# Side-chain swaps in a minibinder against CheW

The target was the bacterial chemotaxis protein CheW.

Target sequence: MESMMSQEKNIYNNQNQESKQSILKQRARALAIQKDKKDQSVLSIETVEFVLSNELYAIELNYVREVYPLKGLTALPCTPPFVSGIINVRSQIVSIIDLKKFFELPDHDTDAKKRVIILHSNQMEFGILADEISGVRSIPADDIQMSMLTLQGIGSEYIKGVTEQRIVILDAEKILSDAKIVVHEEM

Starting minibinder: QSFPFFFLRGRNDRHRRQMREYLRELEFEGGRSAEEIFAAFRSKTDDKDILYFIYQLLRDILEEQ

The two are predicted to dock like this:
């Protein structure tokens, strides 16, 4: 019984999520191939894929320090609406930005608990809110197209491009370095 | 309302400076005393690291050099 139940669980998992499992297996193979052939990494970008307002976004992994649960959020009065507040991450105070409000995206009413993606560069660090984290994704540079930037409703200076799967690649360096973004949101 | 943005960890001095300017503007433009500001944060959180961070910044504002 235990042996049959273990086999049935394995089959059930494969059948229940075949398309997602296939994507994950493809990612695992691609990562293994890149590890064996270091030159291939120059042609693809590694990203963290996440959801905002039912749309897919990605940020280059180099700008992602970690993913953290959203807990203990302390609101900051008299800040622009896209400033959600501050949290304590292992004794370090991190500011949290709501990109849905920053980009003026639709915000559906939901009780879903969000995740924080802590972004960093040499000069800046803050967290952004994600409705959902999809995982790590390798995106070939050739798949990133600039031609549809004005149709995304987000200022083109914050977008590197869009894939055929409608994954919006954000320009994390521009987000992390552009104080004017916040000034434009104060109305 | 033109309050400063907040950044943390890669540039601790810059984040402290921007948060200090935010608190300074909250006091001057918002008409709140340092005591009122700190009390508001005490009502929002029990996190001692956050409260100490706010306290240090308010103290710096009051001590101006």
């Amino acid at each position: 019984m235990e042996s049959m139940m273990s086999q049935e669980k394995n089959i059930y998992n494969n059948q229940n999520q075949e398309s997602k499992q296939s994507i994950l297996k493809q990612r695992a193979r691609a990562l293994a191939i890149q590890k064996d052939k270091k030159d291939q990494s120059v042609l693809s970008i590694e990203t963290v894929e996440f959801v905002l307002s039912n749309e897919l976004y990605a940020i280059e992994l180099n700008y992602v320090r970690e993913v953290y649960p959203l807990k203990g959020l302390t609101a900051l009065p008299c800040t622009p609406p896209f400033v959600s507040g501050i949290i304590n991450v292992r004794s370090q105070i991190v500011s949290i930005i709501d990109l849905k409000k920053f980009f003026e995206l639709p915000d559906h009413d939901t009780d879903a608990k969000k995740r924080v993606i802590i972004l960093h560069s040499n000069q800046m660090e803050f967290g952004i809110l994600a409705d959902e984290i999809s995982g790590v994704r390798s995106i070939p540079a050739d798949d990133i197209q600039m031609s549809m930037l004005t149709l995304q409703g987000i200022g083109s200076e914050y977008i590197k491009g869009v894939t055929e799967q409608r994954i919006v690649i954000l320009d994390a360096e521009k987000i992390l370095s552009d104080a004017k973004i916040v000034v434009h949101e104060e109305m | 309302q033109s309050f400063p943005f907040f950044f943390l960890r890669g540039r601790n001095d810059r984040h402290r400076r921007q948060m200090r300017e935010y608190l300074r503007e909250l006091e001057f433009e918002g008409g709140r005393s340092a005591e009122e500001i700190f009390a508001a944060f005490r009502s929002k959180t029990d996190d001692k690291d956050i409260l100490y961070f706010i306290y240090q910044l308010l103290r710096d504002i009051l001590e101006e050099q």

All structures and outcomes here were computed, so each verdict reflects a predicted interface and not an experiment.

## Candidate 1: L26F, D47A, F53M

Swapping L to F at position 26, D to A at position 47 and F to M at position 53 greatly reduced predicted binding. In the starting binder, L26 lay against target C78, D47 hydrogen-bonded to target N88, and F53 met target I93. Alanine cannot make that side-chain bond, but the candidate could not be placed reliably, leaving the cause unresolved. The starting design remained the incumbent.

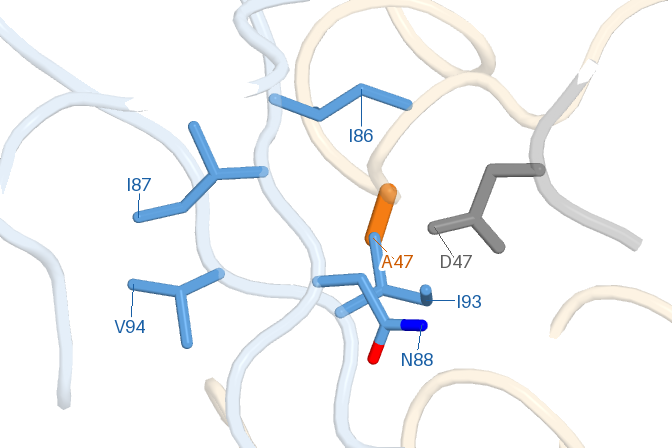
D47A laid onto the earlier pose, with the old side chain gray, the new one orange, and target I86, N88 and I93 blue. Each close-up shows one of several predicted models, with close polar atoms joined by dashes; the description keeps to bonds found in a majority of the models.

## Candidate 2: L8A, D47S

The pair L to A at position 8 and D to S at position 47 was predicted to be deleterious and was dropped. Binder L8 had only grazed target M124 and E125. Shortening binder D47 may have cost its bond to target N88, although the new binding mode was too uncertain to tell.

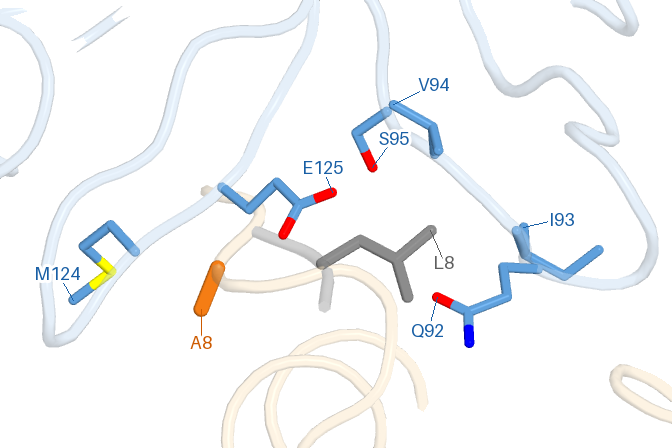
L8A laid onto the earlier pose, near target S95, M124 and E125.

## Candidate 3: T45S, F53Y

With T to S at position 45 and F to Y at position 53, the modelled interface improved greatly, giving a new incumbent. Binder S45, in a loop, added a hydrogen bond to its contact with target T74, while Y53 in helix 3 stayed against target I93.

The binder also shifted. Its L8 backbone bonded to target S95, its R14 reached target Q123, and its R9 met target F126 and left the like-charged target R65. Binder D49 lost its packing with target S91. The repositioning may explain the gain, but neither swap was tested alone.

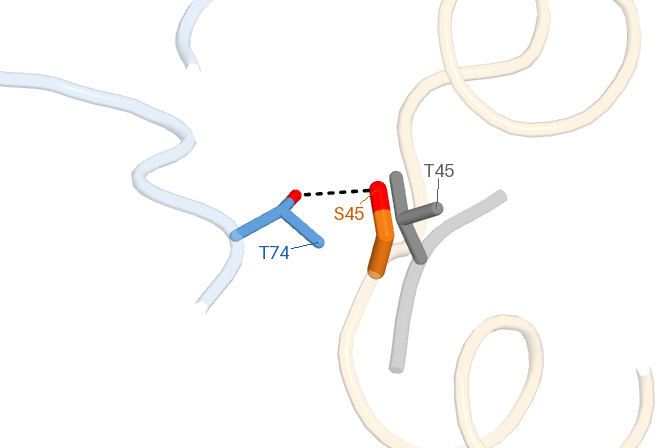
T45S beside target T74.

## Candidate 4: R9I, F41K

Computed binding went down sharply with R to I at position 9 and F to K at position 41, and neither was kept. Binder R9 had bonded to the backbone of target E125, L176 and D178, while F41 in helix 2 had covered target T74, L76 and P77. No dependable arrangement emerged, but a charged lysine would plausibly suit that largely nonpolar patch poorly.

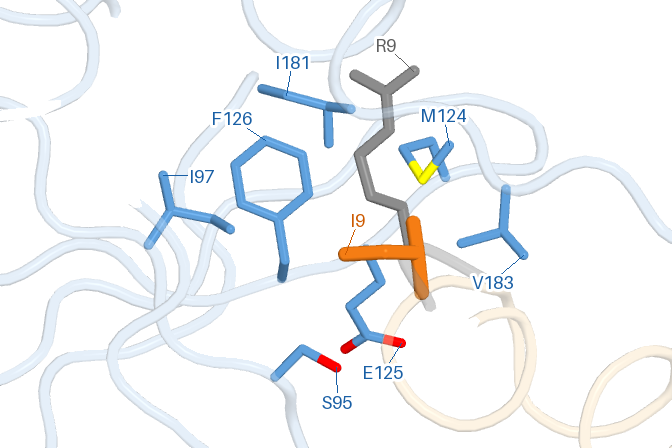
R9I among target M124, E125, F126 and I181.

## Candidate 5: F7K, Y53K

Changing F to K at position 7 and Y to K at position 53 had a strongly negative predicted effect, so the incumbent stood. The binder's two rings had rested on target V183 and I93, respectively. Putting charges beside these hydrophobic residues was probably unfavorable, though the candidate's own contacts could not be established.

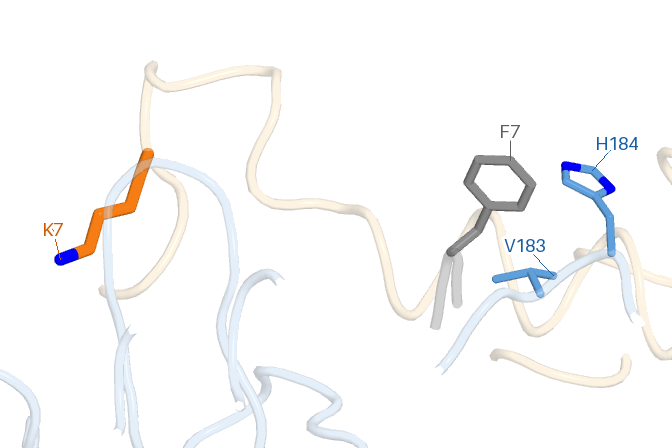
F7K laid onto the earlier pose, beside target V183 and H184.

## Candidate 6: F6G, N12L

The modelled interface deteriorated markedly after swaps of F to G at position 6 and N to L at position 12, and both were discarded. Binder F6 had leaned on target I181, whereas glycine only brushed target M124. Binder position 12 lost a faint contact with target Q92. The pose moved, separating binder L8 from target S95 and binder R9 from target F126, perhaps because glycine loosened the loop.

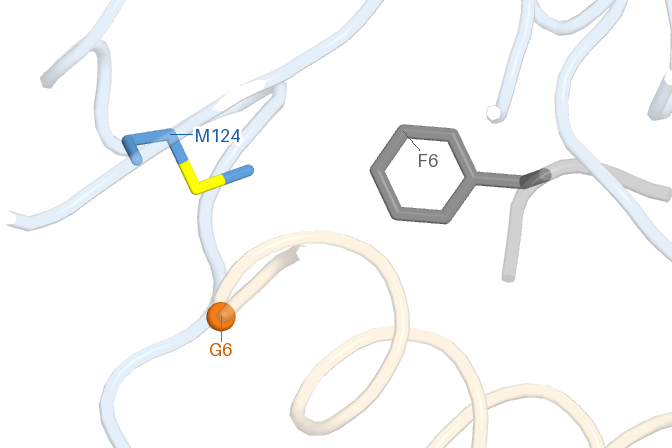
F6G near target M124, with the old binder laid onto the new pose.

## Candidate 7: S2V, D49T

Predicted binding was much reduced by S to V at position 2 with D to T at position 49, leaving the incumbent in place. Binder position 2 traded target P80 for a marginal contact with target E125. In helix 3, T49 touched target N88 and I93 but lacked the aspartate's hydrogen bond to N88. That loss may have mattered, as may a shift that undid contacts with target S95, Q123 and F126.

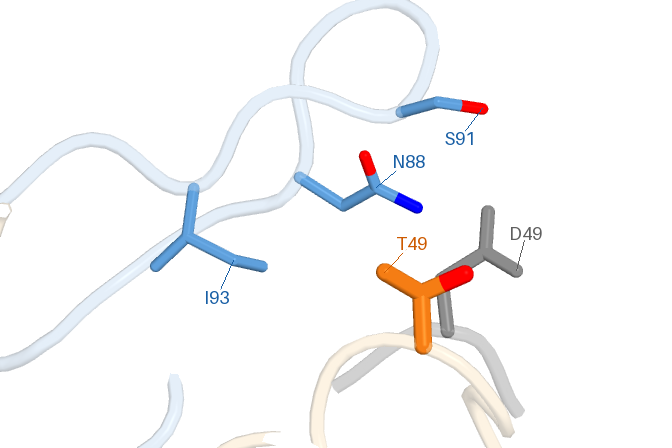
D49T with target N88, S91 and I93.

## Candidate 8: F6Y, K44P, S45P

Together, F to Y at position 6, K to P at position 44 and S to P at position 45 were predicted to be highly deleterious and were not retained. Binder F6 had contacted target I181, K44 had skimmed target L73–A75 and P77, and S45 had bonded to target T74. The new placement was unreliable. Proline lacks both a hydroxyl and a backbone NH, so consecutive prolines may have removed that bond and distorted the end of helix 2.

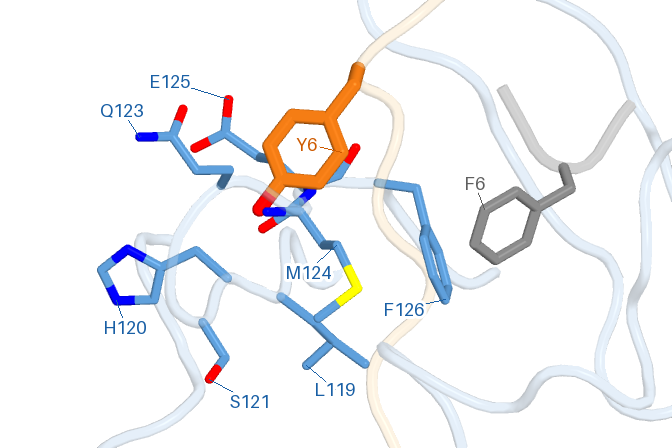
F6Y laid onto the earlier pose, near target Q123, M124, E125 and F126.

## Candidate 9: R9G, R32Y, K44Q

Computed binding went up with R to G at position 9, R to Y at position 32 and K to Q at position 44, and all three were carried forward. Binder G9 kept the backbone bond to target E125 while giving up target F126, L176 and D178. Binder position 32 lost a glancing contact with target C78. Where lysine had made only light contact, binder Q44 settled against target T74 and A75 and bonded to the A75 backbone. Its neutral amide is a plausible, though not isolated, source of the gain.

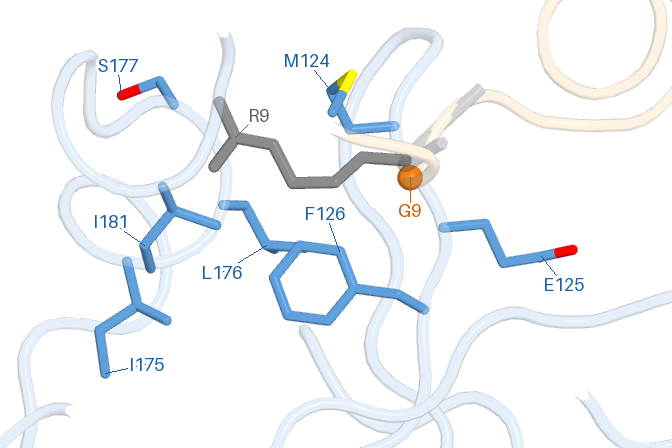
R9G with target E125, F126 and L176.

## Candidate 10: R14E, S45T

For R to E at position 14 and S to T at position 45, the predicted effect was positive, and this candidate became the incumbent. In helix 1, binder R14 had bonded to target Q123 and touched target M124, but E14 had no lasting partner. The restored binder T45 lacked serine's bond to target T74, and binder I50 also lost contact with T74. These losses do not explain the improvement.

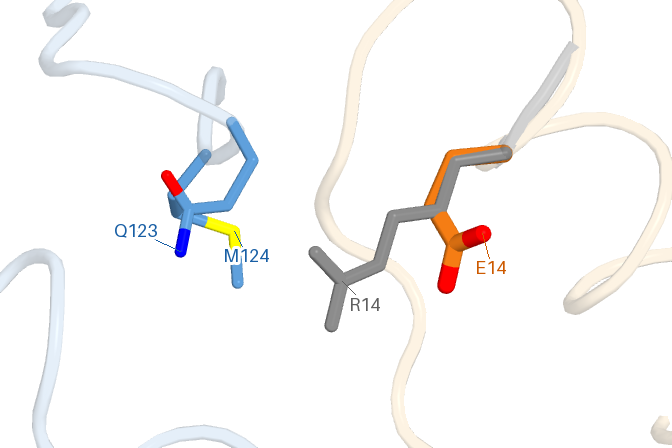
R14E near target Q123 and M124.

## Candidate 11: G9S, G10Y, D49T

Swapping G to S at position 9, G to Y at position 10 and D to T at position 49 reduced predicted binding, and the incumbent was retained. The backbone bond to target E125 passed from binder position 10 to 9, and the enlarged loop residues reached target Q123, M124 and F126. Binder T49 still touched target N88 and S91 but no longer hydrogen-bonded to them. As in candidate 7, losing the carboxylate may have outweighed the added packing.

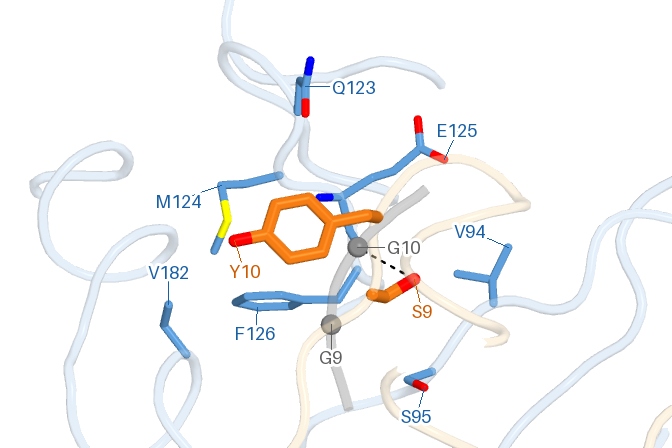
G9S and G10Y with target Q123, M124, E125 and F126.

## Candidate 12: F6Y, M19L, T45L

A large fall in computed binding followed F to Y at position 6, M to L at position 19 and T to L at position 45, so none was adopted. Binder position 6 exchanged a faint contact with target V182 for packing against target H184, and position 45 lost its light touch on target T74. Binder M19 had rested on target L76, which the shorter, branched leucine scarcely reached, suggesting that length mattered there.

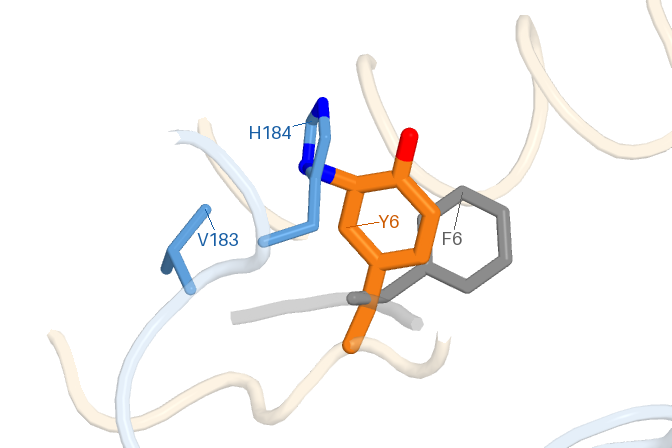
F6Y beside target V183 and H184.

## Candidate 13: I50L, Y53F

The modelled interface deteriorated with I to L at position 50 and Y to F at position 53, and both were set aside. Binder position 50 moved from target I87 and N88 to target T74, I86 and I93, and binder F3 lost target C78. Either ring at position 53 met target I93. The altered branching, the missing hydroxyl or both could have been responsible.

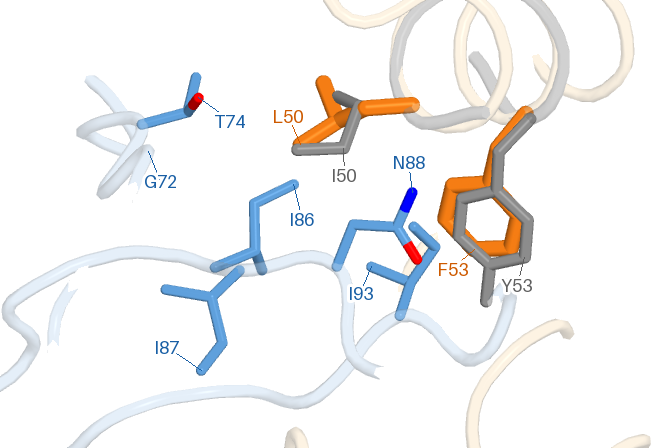
I50L and Y53F among target T74, I86, I87, N88 and I93.

## Candidate 14: L8M, Y22K

The swaps L to M at position 8 and Y to K at position 22 were predicted to be strongly deleterious and went no further. Binder M8 kept the backbone bond to target S95 and added contact with target L76. Binder Y22 had lain across target L76 and T79 and bonded to the P77 backbone, whereas K22 engaged only target C78, through packing and a bond to its backbone. Losing the ring's broad coverage seems the likelier cause.

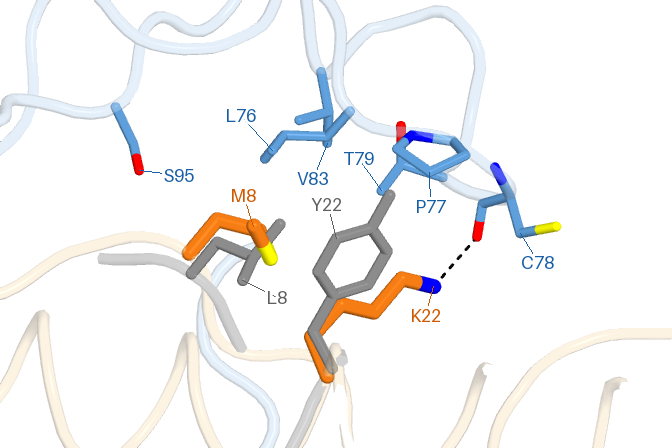
L8M and Y22K with target L76, P77, C78, T79 and S95.

## Candidate 15: H15F, T45V

Changing H to F at position 15 and T to V at position 45 had a negative predicted effect, and the incumbent stayed. Binder position 45 remained only marginally in contact with target T74. Binder F15 preserved histidine's contact with target I93 but could not hydrogen-bond to target S95, and binder M19 lost target L76. A ring with polar atoms may therefore fit position 15 better.

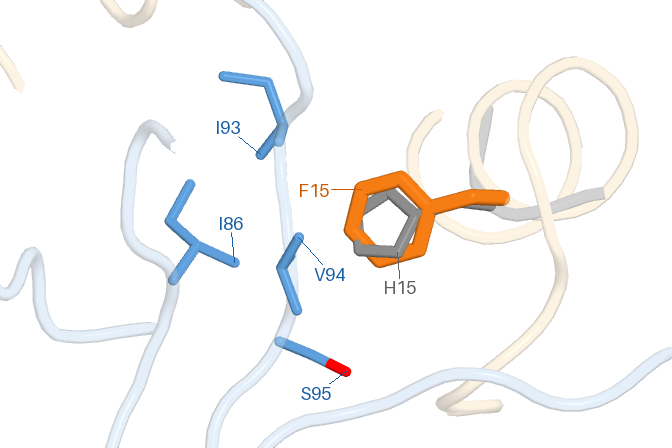
H15F near target I86, I93, V94 and S95.

## Candidate 16: L26P, Q44E

Predicted binding dropped steeply with L to P at position 26 and Q to E at position 44, and neither was kept. Binder L26 had met target C78, and Q44 had bonded to the target A75 backbone. The new complex was too uncertain to interpret, but proline could disrupt helix 1, and a charged glutamate side chain cannot donate a hydrogen bond as glutamine can.

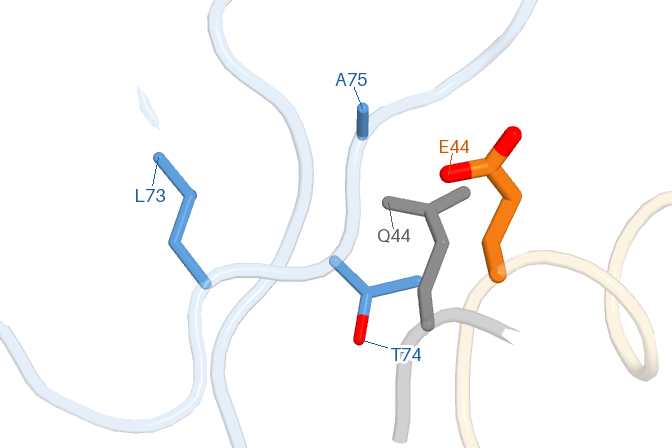
Q44E beside target L73, T74 and A75.

## R9G, R14E, R32Y, K44Q and F53Y together

Candidate 10 was the best design overall, with predicted binding greatly improved over the start. It carried these five swaps, position 45 having returned to threonine.

Final sequence: QSFPFFFLGGRNDEHRRQMREYLRELEFEGGYSAEEIFAAFRSQTDDKDILYYIYQLLRDILEEQ

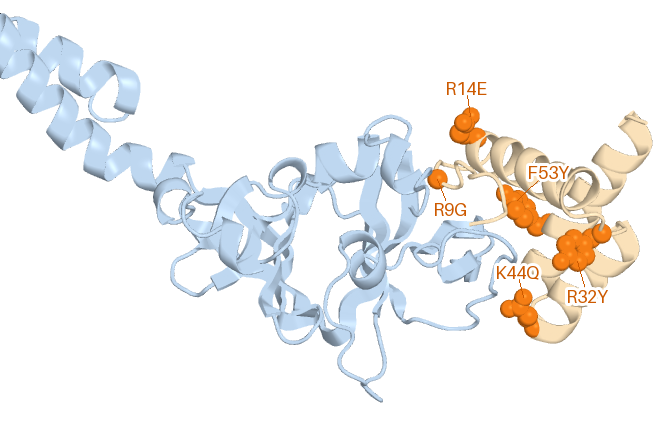
The whole final complex, with the target pale blue, the binder pale orange and the side chains that differ from the start as orange spheres.

Because swaps always came in groups, preferences at single positions remain inferences. The predictions favored nonpolar coverage of target T74–T79 by binder F3, M19, Y22, L26 and F41, particularly a long side chain at 19 and rings at 22 and 41. An amide at binder position 44 added a bond to the target A75 backbone.

Along the target's strands, they favored a mix of packing and hydrogen bonds: binder I50 against target I87 and N88, binder Y53 against target I93, binder H15 bonded to target S95, and binder D47 and D49 bonded to target N88, with D49 also reaching target S91. The binder's N-terminal loop laid F5 and F7 on target V183 and V182, and used the backbone of L8 and G10 to engage target S95 and E125. Arginine was dispensable at binder positions 9 and 14.

The predictions disfavored candidates that put lysine in place of interface aromatics, removed either of those aspartates, stripped the polar atoms from position 15, or introduced proline into the helices.